Design review: a minibinder for a WapI family immunity protein

One loop glutamate stands out on the target, a WapI family immunity protein from Pseudomonas rhodesiae: four side chains of the starting binder converge on it. The structures and binding outcomes described here are computer predictions, not measurements.

Target sequence: MIRFCDFDKSFSLKVRGYEFADATEESDANWLDIEIIVAQECGDSWRQHGPYLQTFELNKLVSWLELISEAPKASRISFLEGELAFEYTNDSTLIVWLDFNFHPKGKEYDYSKNSEWSLVFLCSHSVLDGLVLGVRKIARNYPVR

Starting binder, 72 residues: MKNPLELHKQLSTAAKQVAKGKDKKEYIIEVLEEFAKLSKGKLSLKQIRYLEIILKYVKDEDIAKKVRKLLK

Backbone model:
């Protein structure tokens, strides 16, 4: 599990398992059921999960964090399912972008009216190092098949 | 022809709209017809799962019939 945290809010991400545990074809074998938990002191808190990340994309996230840790530069990483994205800014913050089934509106989400929603976290060098180690650990537990 | 990533996104979006009760009939039918045209009859487990989500929640019988035909 990885966790973004500051004094008034947190975001956690973990992998629950492969979507299709017994799949043999690469296109089916590499989908992951991921879970997010958002906690806010002065706003809504929610938990949601779904098969919105691939093993390949988890590896891309590791590489993206490693690159930022070594040579900080504003950039965004996104994935095939649009529920989750991350952004690193020139102000040394990490933004978690949530959309669709991960959006705070939940069942009230409207594809024609709503757009992605964000949480912003301070991102020091120690935070980045911790995230790199955390995502590497998750990726080792869920290898490409 | 649309690439496989565009087909995935269209099917995923359609299933999510239907599951939340926000679907537009013409959009769902267009996605299913494009999918049927390009899939060549072989479905991945992920594609089957999205089609099953549509079938579970859809109220429109025309859409339901198209999904059942794809799942045969």
């Amino acid at each position: 599990m990885i966790r973004f945290c500051d004094f008034d809010k947190s975001f956690s991400l973990k992998v629950r398992g492969y979507e299709f545990a017994d799949a043999t074809e690469e296109s089916d074998a590499n989908w992951l059921d991921i879970e997010i938990i958002v906690a806010q002191e002065c706003g809504d808190s929610w938990r949601q999960h779904g098969p919105y990340l691939q093993t390949f994309e988890l590896n891309k996230l590791v590489s993206w964090l490693e690159l930022i840790s070594e040579a900080p530069k504003a950039s965004r990483i996104s994935f095939l399912e649009g529920e989750l994205a991350f952004e690193y800014t020139n102000d040394s913050t990490l933004i978690v972008w949530l959309d669709f089934n991960f959006h705070p509106k939940g069942k009230e989400y409207d594809y024609s009216k709503n757009s992605e929603w964000s949480l912003v976290f301070l991102c020091s060098h120690s935070v980045l190092d911790g995230l790199v180690l955390g995502v590497r650990k998750i990726a080792r537990n869920y290898p490409v098949r | 022809m649309k690439n496989p990533l565009e087909l995935h996104k269209q099917l995923s979006t359609a299933a999510k709209q239907v599951a939340k009760g926000k679907d537009k009939k013409e959009y769902i039918i267009e996605v299913l017809e494009e999918f049927a045209k390009l899939s060549k009859g072989k479905l991945s487990l992920k594609q089957i799962r999205y089609l099953e989500i549509i079938l579970k929640y859809v109220k429109d019988e025309d859409i339901a019939k198209k999904v059942r035909k794809l799942l045969k």

That glutamate is E81, in a largely loop-built site rich in acidic and aromatic residues. The binder's first helix lies along target L80, E81 and Y111, while its third meets target E19, F20, D28 and W31. Every edit is to the binder and is judged against the working design, the best so far, which is initially the starting binder.

Design 1. L5K/K42N/L45A replaces a leucine against target L80, a loop lysine without steady contact, and a leucine against target F20 and D28. The predicted outcome is a loss, with no reliable placement on the target. Trimming L45 may leave F20 uncovered, though any of the edits could be responsible.

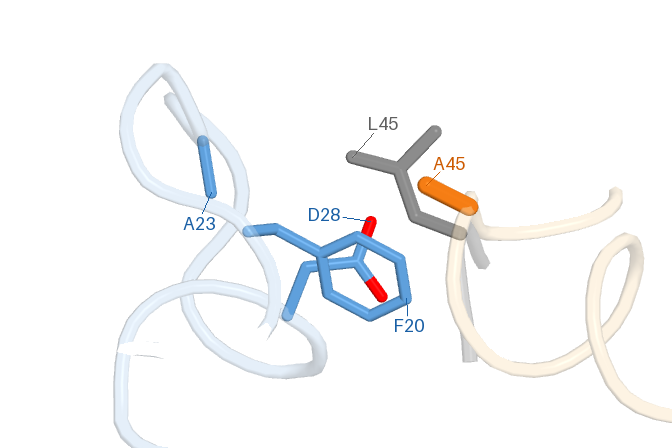
L45A beside target F20, A23 and D28, with the old side chain gray, the new one orange and target residues blue. Dashes in these pictures mark polar contacts in a single prediction; a bond that most other predictions lack is treated as absent in the text.

Design 2. Y50V removes a third-helix tyrosine that hydrogen-bonds to target E81. Following this edit, predicted binding is sharply reduced, and the binder's position becomes uncertain. Valine is short and has no hydroxyl, so the likely cost is the bond to the carboxylate.

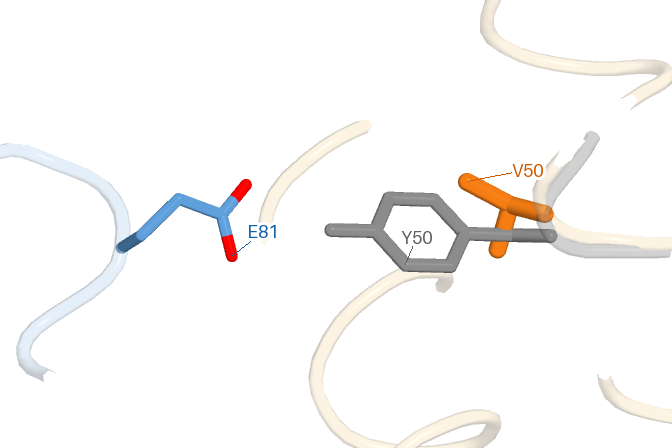
Y50V beside target E81.

Design 3. T13V/K20N/K46N alters a threonine against target Y111 and two lysines. K20 hydrogen-bonds to target N101 and the G106 backbone; K46 pairs with target E19, lies against F20 and W31, and bonds to D28 and the P51 backbone. If tested, this design should fall far behind the working design. No dependable complex emerges, plausibly because asparagine lacks lysine's reach and charge.

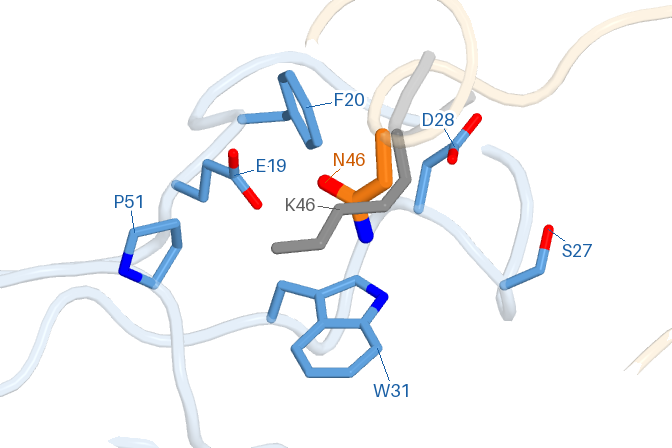
K46N overlaid on the earlier pose, near target E19, F20, D28 and W31.

Design 4. Q17L changes a first-helix glutamine resting on target Y111. The forecast is a probable impairment. L17 finds no steady partner, and binder H8, K16 and K20 lose contacts with target W31, Y111 and G106 respectively. The helix may sit differently, although the contacts do not show why.

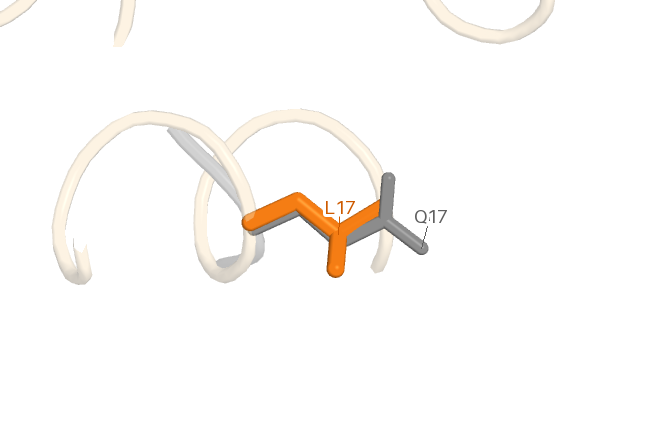
Q17L with the old binder overlaid on the new pose, and no target residue close enough to draw.

Design 5. K16S replaces the lysine that forms salt bridges with target E81 and E83 and leans on Y111. The modelled complex appears far less stable than the working design's and has no settled arrangement. Serine, short and neutral, presumably leaves both carboxylates without their positive partner.

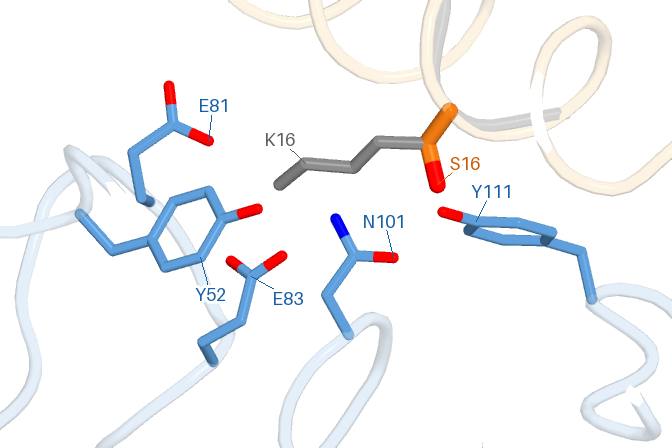
K16S overlaid on the earlier pose, near target E81, E83 and Y111.

Design 6. L5W/L45K/K46W changes the leucines on target L80 and F20, plus the lysine paired with target E19. The computed outcome is a large loss, and the docking is unresolved. Tryptophan at 46 gives up the salt bridge and may crowd its neighbours, but its share is unknown.

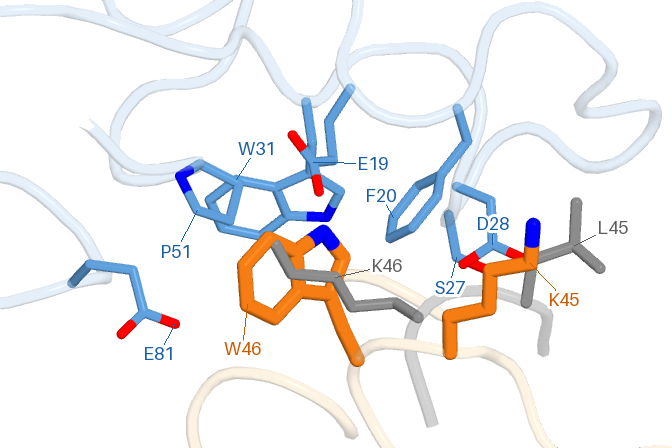
K46W/L45K beside target E19, F20, D28 and W31.

Design 7. H8Q/S12T/K16F edits all three first-helix partners of target E81; H8 also touches target W31 and L80. Expected binding drops steeply, with no trustworthy pose. Phenylalanine cannot form a salt bridge, which echoes design 5, while the other edits may disturb the neighbouring hydrogen bonds.

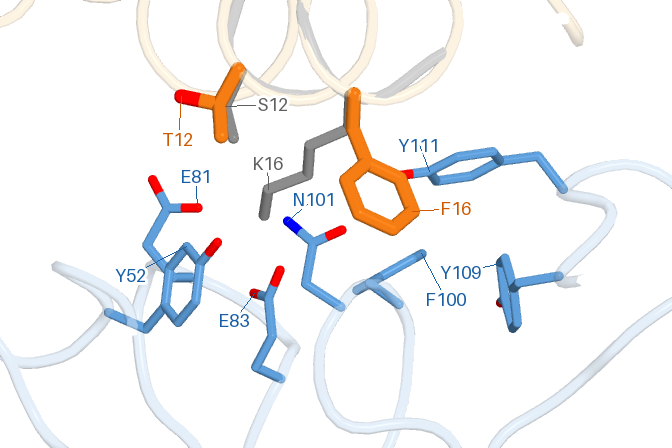
K16F/S12T overlaid on the earlier pose, near target E81, E83 and Y111.

Design 8. L5M/L45M/K46D swaps the leucines on target L80 and F20 for methionines and reverses the charge facing target E19. In a test it would be expected to trail the working design. Its placement is unclear. Repulsion between binder D46 and target E19 and D28 is plausible, though not isolated.

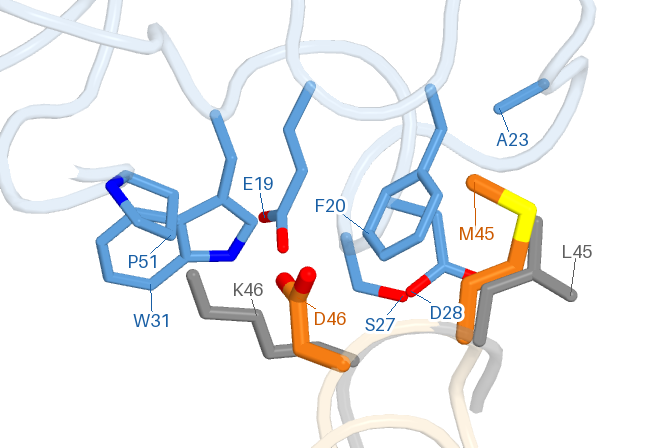
K46D/L45M overlaid on the earlier pose, near target E19, F20 and D28.

Design 9. K42R/S44A/K46R changes the uninvolved loop lysine, a serine grazing target S27 and D28, and the lysine on target E19. The prediction is a likely impairment, without a well-defined complex. The charges are preserved, so arginine's broader tip may fit poorly at 46, or the loop edits may matter.

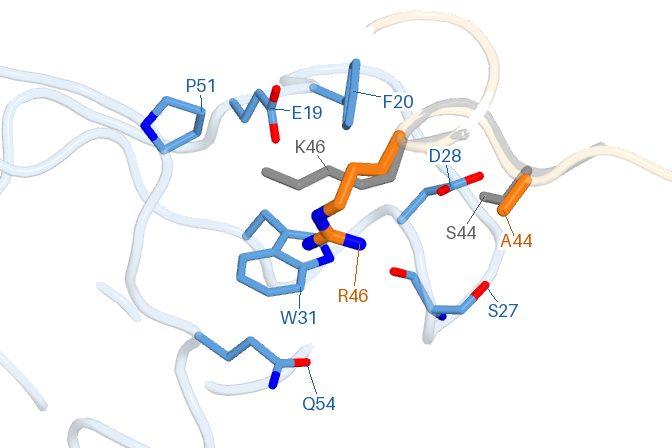
K46R/S44A overlaid on the earlier pose, near target E19, S27, D28 and W31.

Design 10. L5Y/K46P/R49L replaces the leucine on target L80 and both basic residues that pair with target E19 and lie against F20. The predicted complex looks much less stable than the working design's, and its geometry is uncertain. Neither salt bridge can survive, and proline may also distort the third helix.

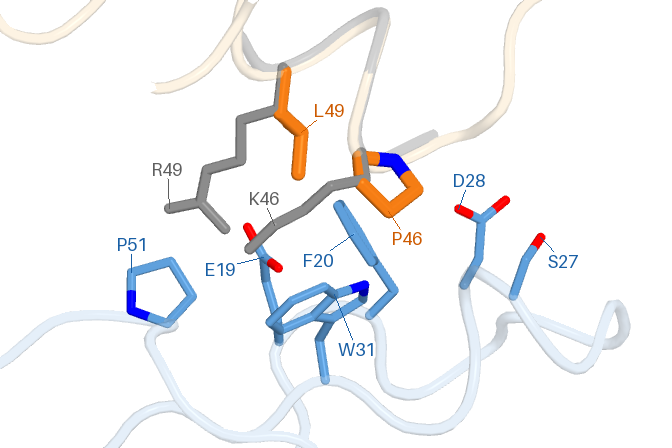
K46P/R49L overlaid on the earlier pose, near target E19, F20 and W31.

Design 11. S12N enlarges a serine that hydrogen-bonds to target E81. The modelled result is a heavy loss, with no convincing binding mode. Asparagine can also donate hydrogen bonds, so the likely problem is fitting a longer side chain into this crowded spot.

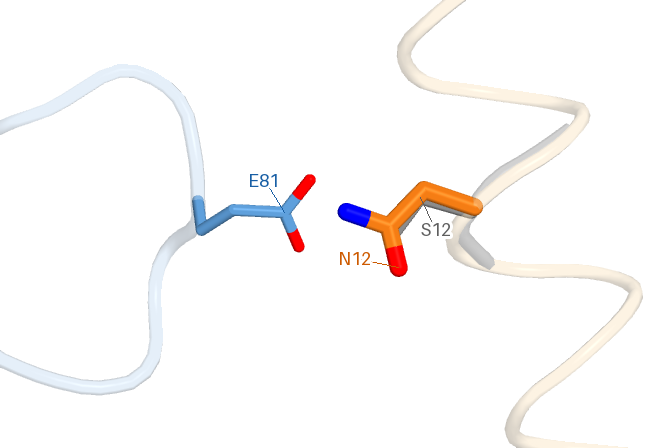
S12N overlaid on the earlier pose, near target E81.

Design 12. T13E/S44G/K46A changes the threonine on target Y111, the serine near target S27 and D28, and the lysine on target E19. Predicted binding is greatly reduced, and the binder finds no consistent seat. Alanine forfeits the side-chain contacts of K46, while the added acid and a looser loop could also contribute.

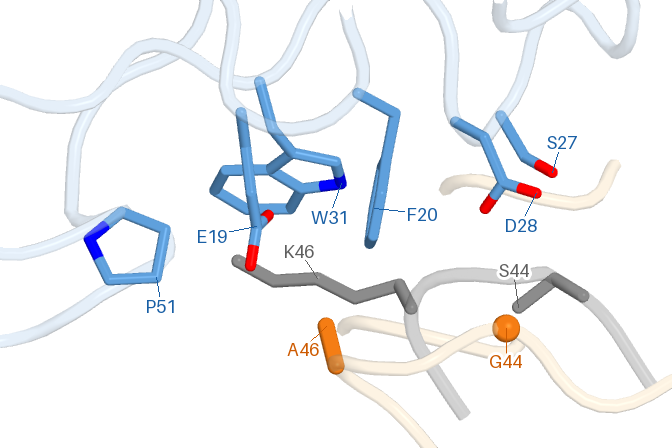
K46A/S44G beside target E19, S27, D28 and W31.

Design 13. L5E/T13A/L45K edits the residues against target L80, Y111 and F20 respectively. If tested, it should come out about level with the working design, which is retained. E5 still touches target L80, and A13 only brushes Y111. K45 keeps the packing on target F20 and D28 and the backbone bond to D28, probably because lysine's hydrocarbon stem can stand in for leucine.

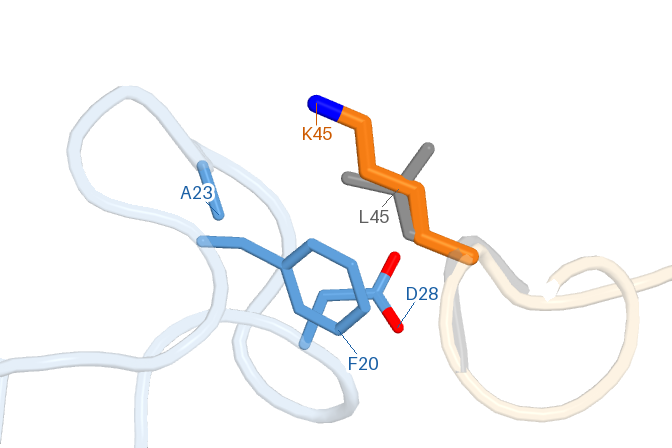
L45K beside target F20, A23 and D28.

Design 14. L5E alone puts an acid in place of the leucine on target L80. The forecast is a large improvement, and this becomes the working design. E5 still lies against L80 and adds no bond, so the contacts do not explain the gain. By comparison, T13A and L45K together appear to cancel this benefit in design 13.

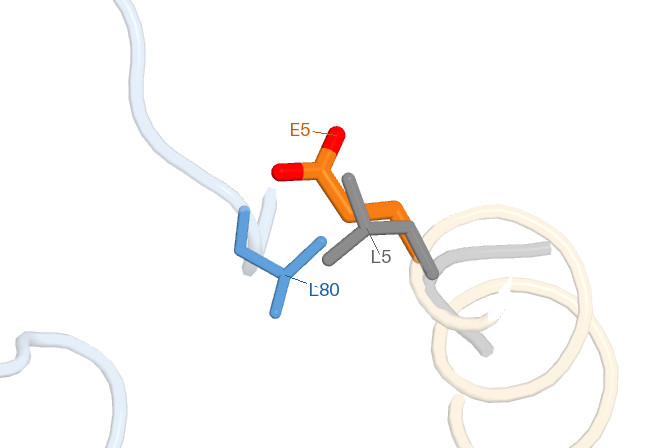
L5E beside target L80.

Design 15. K9R/S44A/Y50R changes a lysine on target L80, the serine near target D28, and the tyrosine bonded to target E81. The computed complex appears far less stable than the working design's and cannot be placed reliably. Arginine could in principle pair with E81, so tyrosine's shape may matter, although the other edits cloud that inference.

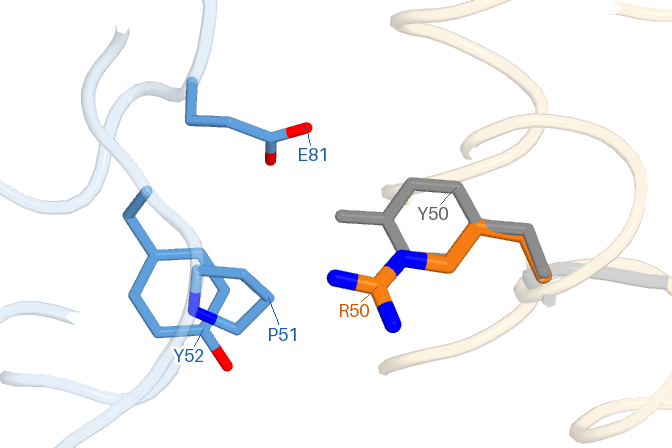
Y50R overlaid on the earlier pose, near target P51, Y52 and E81.

Design 16. L45V shortens the leucine that packs against target F20 and D28 and bonds to D28 through its backbone. The predicted outcome is a large loss, leaving the pose in doubt. Valine branches next to the backbone and may lack the reach to F20 that leucine and lysine share.

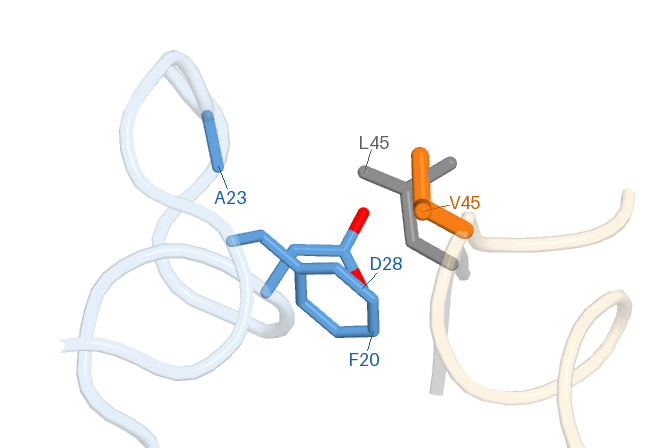
L45V beside target F20, A23 and D28.

Design 17. K9Q neutralizes the lysine lying against target L80. Modelled binding is essentially unaltered, and the edit is not kept. Q9 retains the packing and hydrogen-bonds to the L80 backbone, while binder K46 loses its backbone bond to target D28. Positive charge seems dispensable at 9.

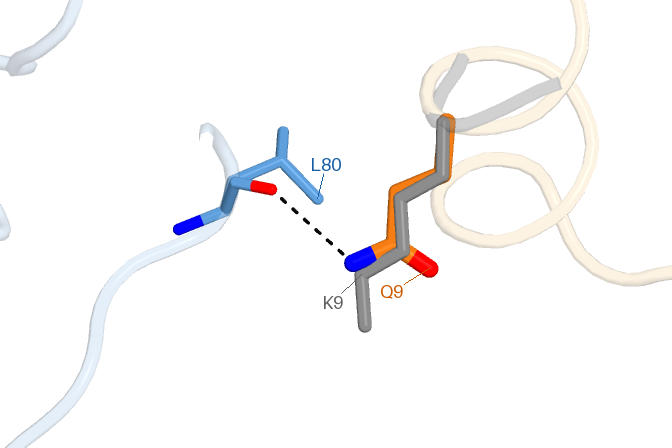
K9Q beside target L80.

Design 18. K9M/K20E/S44D changes the lysine on target L80, the lysine bonded to target N101 and G106, and the serine near target D28. It is predicted to finish far behind the working design, with no credible docking. Glutamate cannot donate lysine's hydrogen bonds, and binder D44 may repel target D28; neither effect is isolated.

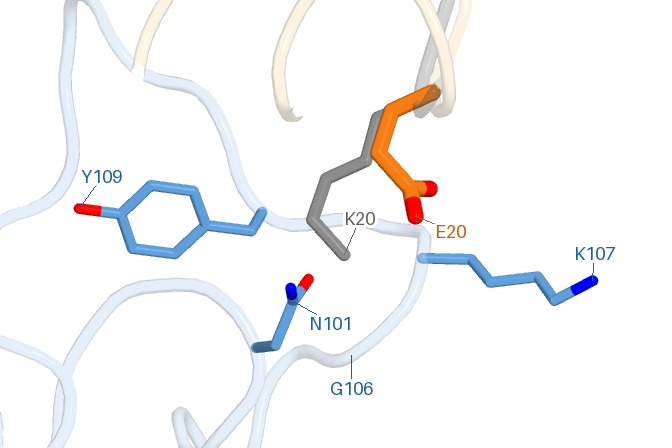
K20E beside target N101, G106, K107 and Y109.

Design 19. Q17A/Y27F/K37A trims the glutamine on target Y111 and changes two second-helix residues with no steady target contact. The prediction is a probable improvement, and all three edits enter the working design. None of the new residues steadily touches the target. Binder K22 now meets target D110, while K16 leaves Y111 and K46 loses its backbone bond to D28. A small shift in seating is possible, but no single edit can be credited.

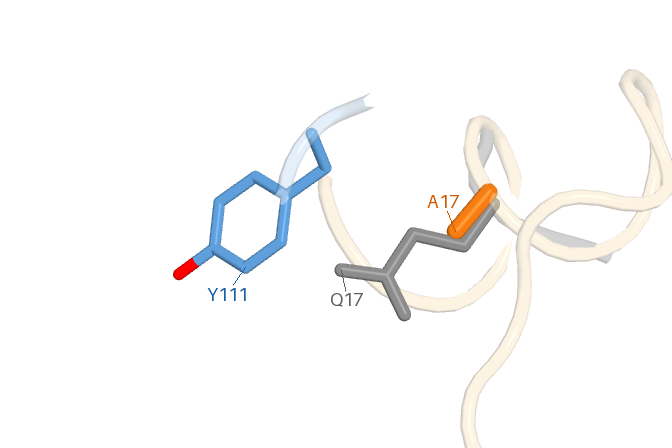
Q17A beside target Y111.

The best design overall is design 19, carrying L5E/Q17A/Y27F/K37A. It has a confidently modelled interface and is predicted to bind far better than the starting binder.

Final binder: MKNPEELHKQLSTAAKAVAKGKDKKEFIIEVLEEFAALSKGKLSLKQIRYLEIILKYVKDEDIAKKVRKLLK

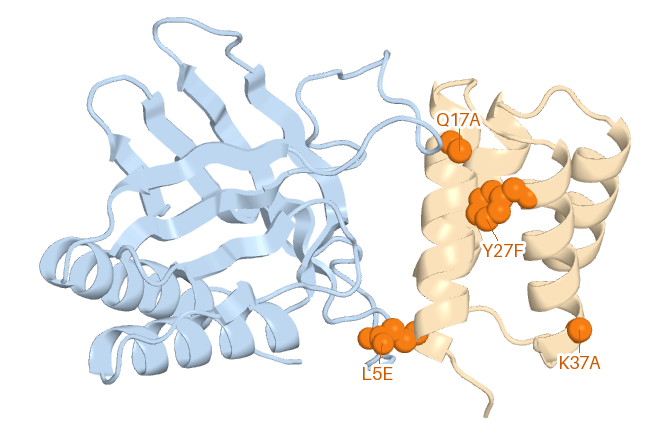
The final complex, target pale blue and binder pale orange, with side chains that differ from the start as orange spheres.

The predictions favor surrounding target E81 with binder H8, a small hydroxyl at 12, a lysine at 16 that also reaches target E83, and a tyrosine at 50. Single edits support the last three. On the third helix they favor leucine at 45 against target F20, with K46 and R49 pairing with target E19. Binder K20 supplies hydrogen bonds to target N101 and G106. The case for H8, K20, K46 and R49 rests on their contacts and on combined edits.

Beside target L80, the predictions prefer glutamate to leucine at binder position 5 and accept lysine or glutamine at 9. Position 17 need not touch target Y111, and alanine serves there in the final combination. They argue against leucine at 17, valine at 45 or 50, asparagine at 12, and removing the long basic side chains that meet the target's glutamates.